# Interface substitutions in a minibinder against a DUF6273 protein

The target was a DUF6273 domain-containing protein from *Paenibacillus*. Its binding site consisted of a few strand residues and numerous loop residues, forming a surface rich in arginine and aromatic side chains.

Target sequence: MYERAKPGEIITFGSYPQMADGAEKMPIKWRVLQNSGRELFILSEYILDCRRYHGEYVDVTWHDSDLRKWLNDDFYNAAFNDSEHRLIKTTQCTDNGEGSINTEDKIFLLSVSEANELTFKLGEDTLRAKRRAIGTGFSKVKKNDGCKLYVYDKKVKADYILEKDEEFGCSWWWLRTQPAISSRAYFVGTRSSIRSYGHVNLACYGVRPAIILNY

Starting binder, 63 residues: MSEEFKKYLKVLYKVLGSKELLEKFYKQFNKEYGGVSLEEKTKNFEDLDEFKNFASNMKIEIQ

Computed backbone of the complex, before any changes:
Amino acid sequence: MYERAKPGEIITFGSYPQMADGAEKMPIKWRVLQNSGRELFILSEYILDCRRYHGEYVDVTWHDSDLRKWLNDDFYNAAFNDSEHRLIKTTQCTDNGEGSINTEDKIFLLSVSEANELTFKLGEDTLRAKRRAIGTGFSKVKKNDGCKLYVYDKKVKADYILEKDEEFGCSWWWLRTQPAISSRAYFVGTRSSIRSYGHVNLACYGVRPAIILNY
Amino acid sequence: MSEEFKKYLKVLYKVLGSKELLEKFYKQFNKEYGGVSLEEKTKNFEDLDEFKNFASNMKIEIQ
């Protein structure tokens, strides 16, 4: 199954709440970014949750961020069972920010380099179209800690005309890489731009996990 | 000045809410992006909502 997965295809692995009521975990859909014959690099098709990169507005590294801790503890245990844990590679994450140490992560976010360099095509779409992401119902509900995913809505933009390959409902989502100002992190815009001005404590950006599977 | 940037300026004034914060905004903006105007920096922003996001992030920085 995994050995035949091609870049641009969708697979399922693990499970997480996806409906707004959060009542039942559902299979997570992943976009295949790369298949190296023994390793499958995958990115969640949808934004799965809405969380701060870090809980306070301070200088922080990816290594010490609340989001990294949550991904590799709470999310890791909530989304995957024991047999699935055995398939998840511990990945050395580089490009975490200038002066930032490398990390060993089971669950991570794309770096800026990975977001720019990883490519796949679906029909006539460009790489930019593949960076756009829609959140699940679960990711869009207001969280107990005040997080609320920003969602692009045509209604707030009366003169906006939907173009081919442009989708309503896209959201901003975190990358792991930080810019030189380490109270910020990079993020992907609703139309695939990559921006460096997102403060680590912002509560309206989505979480789009990435993993590498050993198969 | 483009019509799109005029819309950005209206939003900037709403987001900041005071002349004091507007002055701090431009000081911080020039510190970070000196050599380019606000219009030039934001020319390739995706939409008004991205500008709101940028302005709100800058407001956090200057408060």

The binder met this surface mainly through its fourth helix and the preceding loop. The loop lay against target residues G189 to S193, while the helix ran past target Y150, W172, Y197 and H199. All structures were modelled, and every effect on binding is a prediction drawn from them, not a measurement. Each mutant was made from the best binder so far, termed the incumbent, and compared with it.

## The acidic residues and their neighbours

K7Y/E50W seemed to hurt predicted binding severely. Binder E50 had formed a salt bridge with target R195 and hydrogen bonds with target Y197, whereas K7, in the binder's first helix, had no lasting contact. The mutant could not be placed reliably. Replacing the carboxylate with a bulky indole was the likelier cause, although neither substitution was tested alone.

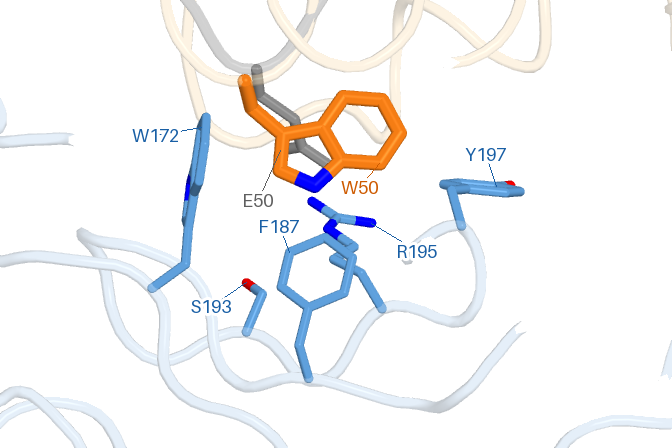
E50W beside target W172, R195 and Y197, with the old side chain in gray, the new in orange and target residues in blue. In every panel, a dashed line is a polar contact in that particular model; only those that persist from model to model count as bonds in the text.

F45Y/E46N was predicted to be a far worse binder. In the binder's loop, F45 had only grazed target R195 and Y197, but E46 had hydrogen-bonded to the target backbone from T190 to S193 and to the T190 and S193 side chains. No dependable complex emerged, perhaps because a neutral amide suited this cluster of donors poorly.

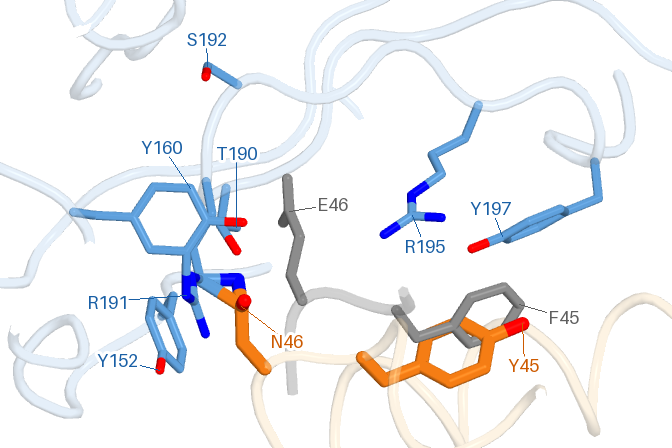
F45Y/E46N with target T190, R191, R195 and Y197.

E32K plainly lost to the incumbent in predicted binding. From the binder's second helix, E32 had formed a salt bridge with target R184. Lysine found no stable partner and the binder adopted a different pose, consistent with attraction giving way to repulsion.

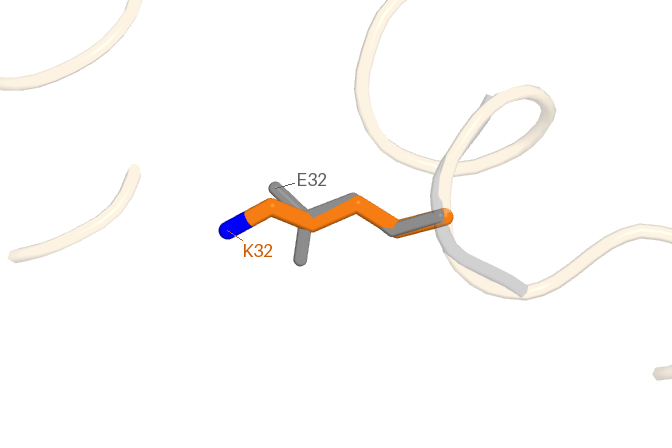
E32K, with the previous binder superimposed on the mutant's pose.

The computed result for E46R/L48W was much poorer binding. Binder L48 had made no persistent contact, so the lack of a credible pose more probably reflected the change at E46. Arginine would bring a positive charge beside target R191 and could not accept the hydrogen bonds that glutamate had.

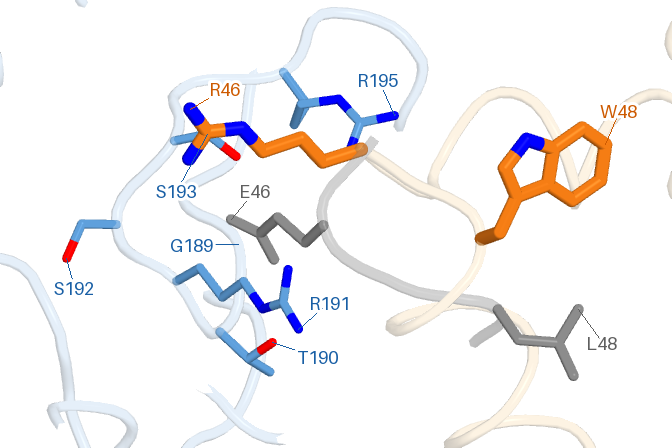
E46R/L48W with target G189 to S193 and R195.

## The fourth helix and the adjoining loop

For the N57M mutant, predicted affinity declined sharply. Binder N57 had rested against target Y197, H199 and L202 and hydrogen-bonded to the H199 backbone. Methionine left the pose uncertain, suggesting that a longer, nonpolar side chain could not stand in for the compact amide.

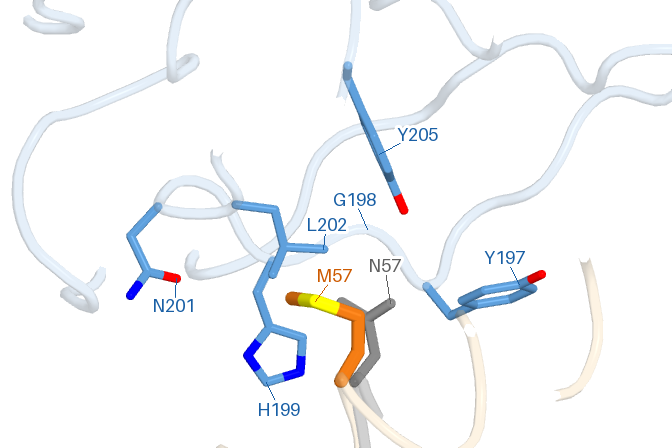
N57M superimposed on the earlier pose, with target Y197, H199 and L202.

For this binder, E46Y/F54M greatly hindered modelled binding. It removed both the loop carboxylate and the fourth-helix ring that had leaned on target Y197, and no convincing arrangement remained. Either loss could have been responsible.

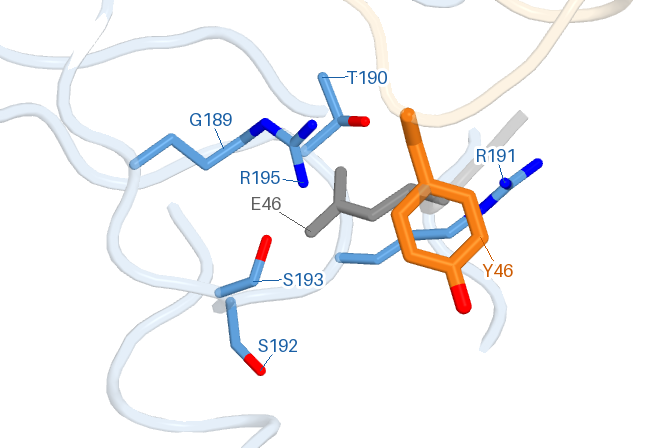
E46Y with target G189 to S193 and R195.

E46D/D49N appeared to damage predicted binding badly. The first substitution shortened the loop acid but kept its charge; the second neutralized a helix residue that had touched and hydrogen-bonded to target Y150. With no trustworthy pose, this mutant alone could not distinguish the effect of reach from that of charge.

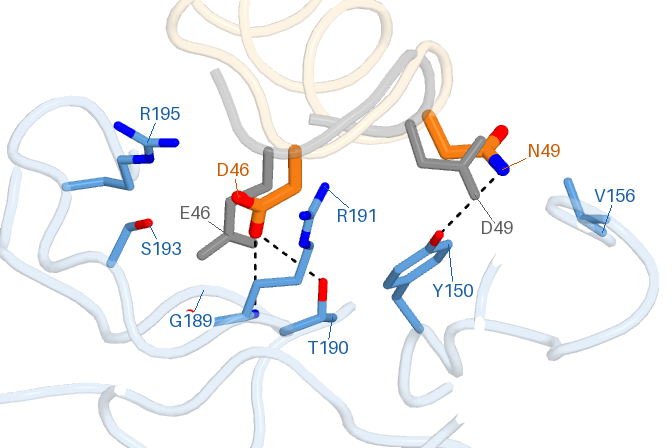
E46D/D49N with target Y150, R191, S193 and R195.

E46H was expected to be a much weaker binder. The hydrogen-bond network with target T190 to S193 gave way to an unresolved interface. As a single substitution, it showed the sensitivity of binder position 46 directly, and a largely neutral imidazole was presumably a poor replacement for a carboxylate.

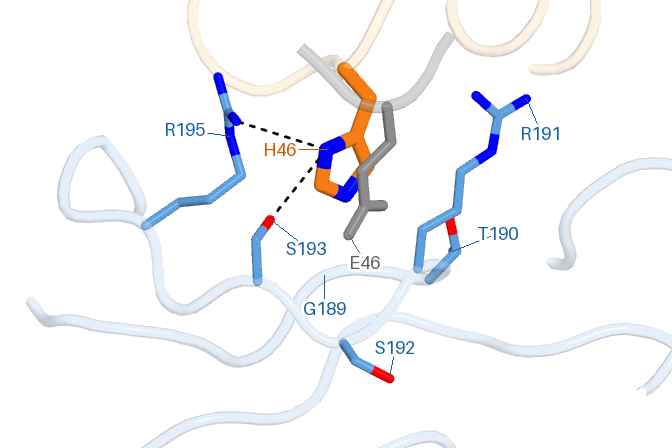
E46H with target G189 to S193 and R195.

N53Y/F54Y fell far behind the incumbent in computed binding. Binder N53 had contacted target W172 and hydrogen-bonded to target Y205, while binder F54 lay against target Y197. The mutant had no well-defined placement, possibly because the enlarged side chains crowded this aromatic surface.

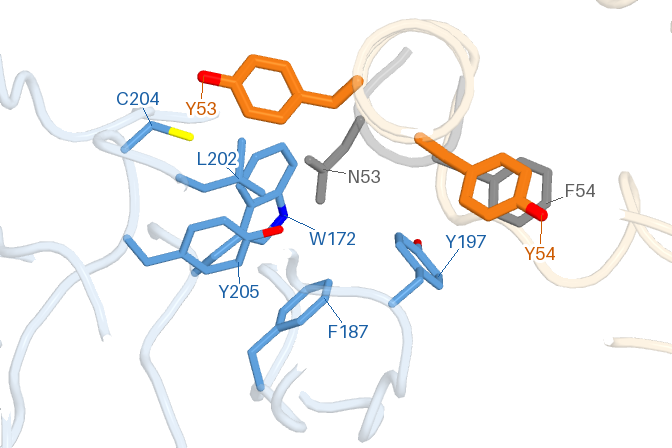
N53Y/F54Y among target W172, F187, Y197 and Y205.

The net prediction for N57H was poorer binding. Histidine left the site at target H199 and only brushed target V151 and D153. The pose shifted, and packing was lost between binder E46 and target S193 and between binder N53 and target Y205. The ring apparently did not fit where the amide had, and the starting design remained the incumbent.

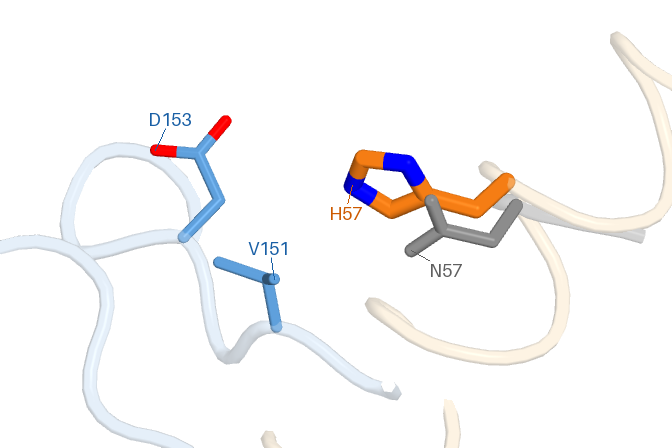
N57H with target V151 and D153, the previous binder superimposed on the mutant's pose.

## Polar contacts at both ends of the fourth helix

For the E46D/E61D mutant, predicted affinity improved greatly, and it became the incumbent. Binder D46 engaged less of the target backbone than glutamate had, but kept hydrogen bonds to target R191 and S193 and gained a salt bridge with target R195. Binder D61 preserved the bonds to target Y57 and R184 and exchanged packing against target H199 for a hydrogen bond.

Elsewhere, binder D47 lost its salt bridge to target R191, and binder N53 and N57 lost packing against target Y205 and L202, respectively. The shorter acids may have positioned their charges well enough to outweigh these losses, but neither could be credited separately.

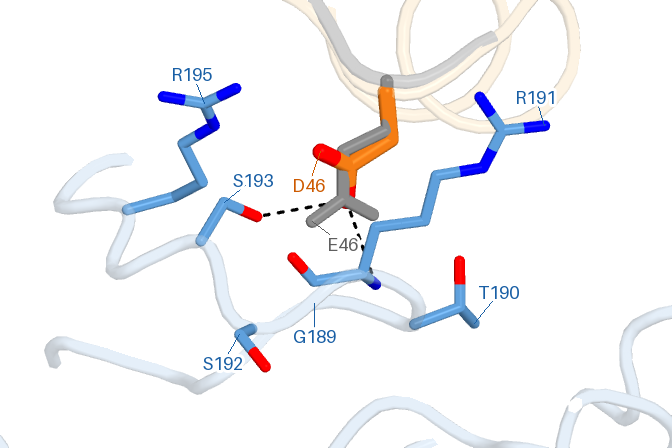
E46D with target G189 to S193 and R195.

In this binder, D46W strongly hindered predicted binding. Tryptophan could not reproduce the salt bridge with target R195 and was probably too large for the space beside target R191 and S193. No reliable pose was obtained.

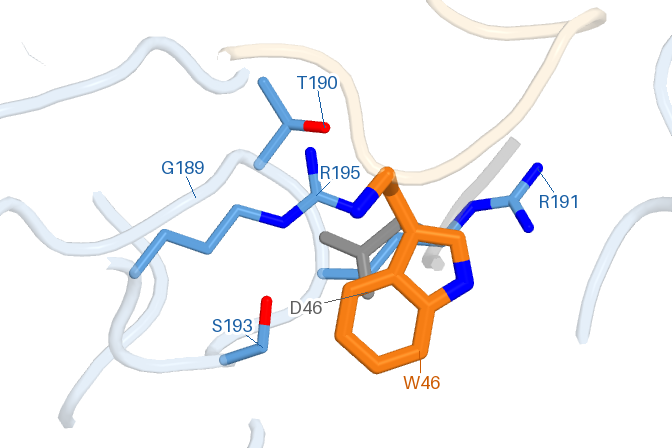
D46W with target R191, S193 and R195.

D46Q seemed to weaken modelled binding drastically. Glutamine could still form hydrogen bonds in principle, yet the binder no longer settled clearly against target R191, S193 and R195. Since the similarly sized glutamate had supported a pose, the missing charge was the likely explanation.

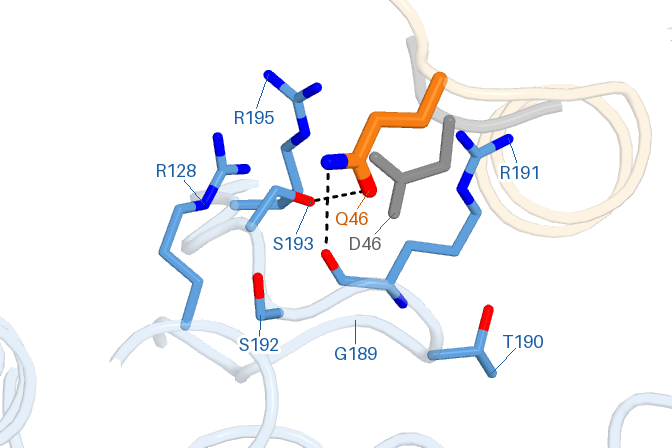
D46Q with target R128, R191, S193 and R195.

F45Y/D46S was computed to be a far worse binder. Binder F45 had remained marginal to the interface, whereas serine removed the charge paired with target R195. The indeterminate pose fitted a need for an acid at position 46, though a cost from the tyrosine could not be excluded.

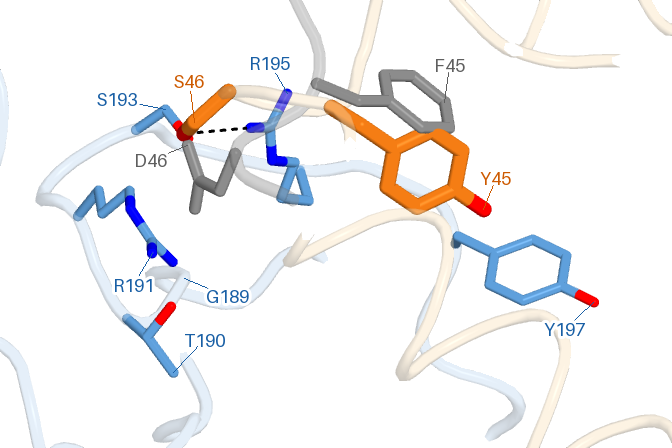
F45Y/D46S with target R191, S193, R195 and Y197.

N57T/I60E lost heavily in predicted binding. In the incumbent, N57 had hydrogen-bonded to the backbone of target Y197 and contacted target H199, while binder I60 lay against target Y57 and H199. The mutant could not be positioned with confidence. Threonine may have lacked the amide's reach, or glutamate may have been ill suited to packing against the two rings.

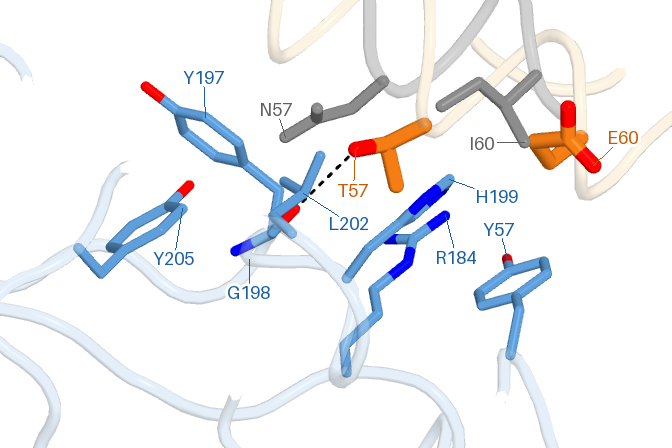
N57T/I60E with target Y57, Y197, H199 and L202.

## The junction of loop and helix

The verdict on D49N was much poorer predicted binding. Binder D49 had hydrogen-bonded to target Y150, and its nearly isosteric amide gave no secure pose. A carboxylate may have been the stronger acceptor, although this one contact did not fully explain so large an effect. In retrospect, D49N could have accounted for the decline of E46D/D49N.

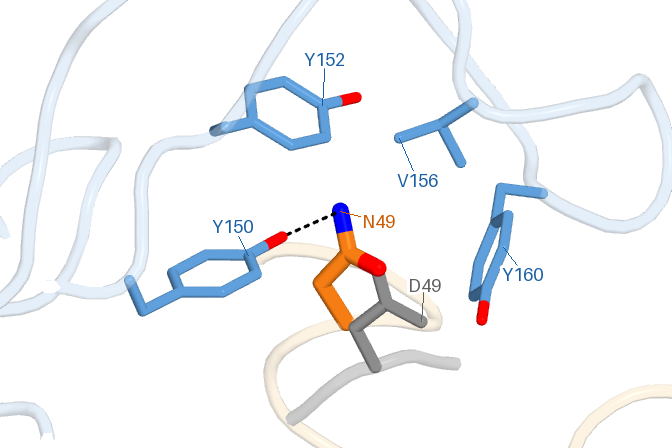
D49N with target Y150, Y152, V156 and Y160.

For the D47N mutant, predicted affinity improved, and the substitution was carried forward. In the incumbent, loop residue D47 had merely rested against target Y152. Asparagine kept that contact and added hydrogen bonds to target E167 and T190, plausibly because it offered a donor where two acids would have repelled each other. Binder E50 also gained packing against target Y197, while the backbone of binder D46 lost a hydrogen bond to target R191.

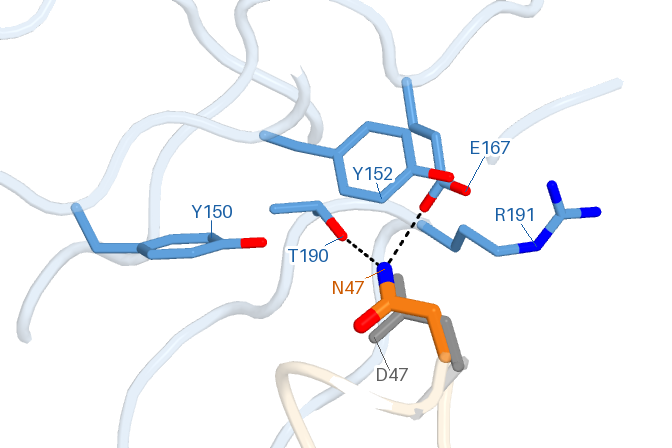
D47N with target Y152, E167 and T190.

For this binder, N47Y/D49T severely hindered modelled binding. It removed the amide bonded to target E167 and T190 together with the acid bonded to target Y150, leaving no credible complex. Given the D49N result, losing the acid might have sufficed, so tyrosine's own effect remained unknown.

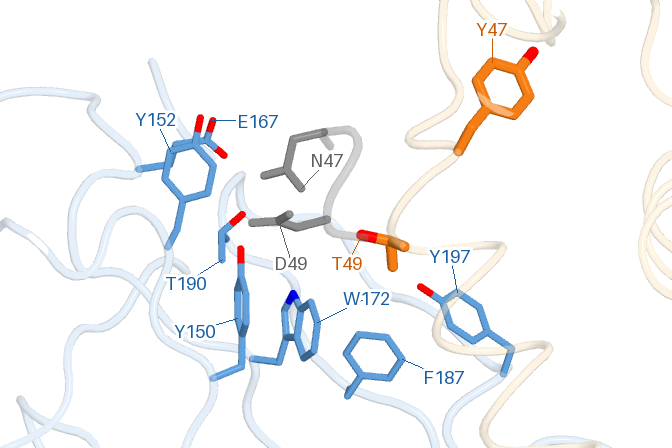
N47Y/D49T superimposed on the earlier pose, with target Y150, Y152, E167 and T190.

## The interface as a whole

The best design was E46D/D47N/E61D, which had a confidently modelled interface and was predicted to bind far better than the start.

Final sequence: MSEEFKKYLKVLYKVLGSKELLEKFYKQFNKEYGGVSLEEKTKNFDNLDEFKNFASNMKIDIQ

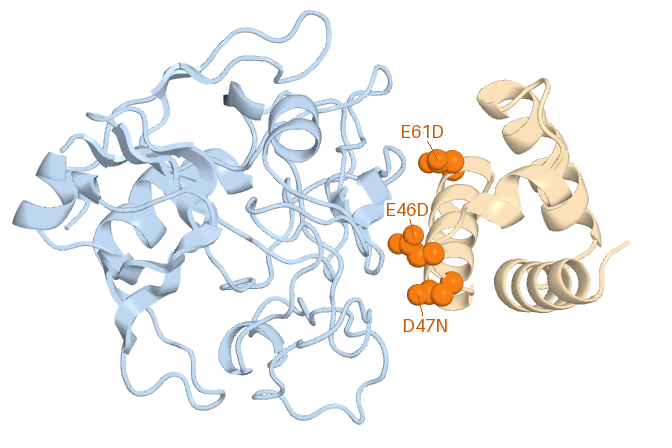
The final complex, with the target in pale blue, the binder in pale orange and side chains differing from the start as orange spheres.

The predictions favored a binder that presented compact polar side chains from the loop and fourth helix. Position 46 needed an acid facing target R191, S193 and R195, and aspartate there did best when combined with aspartate at 61, facing target Y57, R184 and H199. In that background, position 47 favored a neutral amide beside target E167, whereas position 49 needed to keep its carboxylate at target Y150. The models also supported retaining binder E32 opposite target R184 and binder N57 against target H199.

Binder E50, N53, F54 and I60 completed the interface with a salt bridge, hydrogen bonds and packing against aromatic rings, although they were only ever changed in double mutants. The predictions argued against a neutral or positive residue at 46, charge reversal at 32, neutralization at 49 and larger side chains at 57, and no mutant that introduced an aromatic residue improved on its incumbent.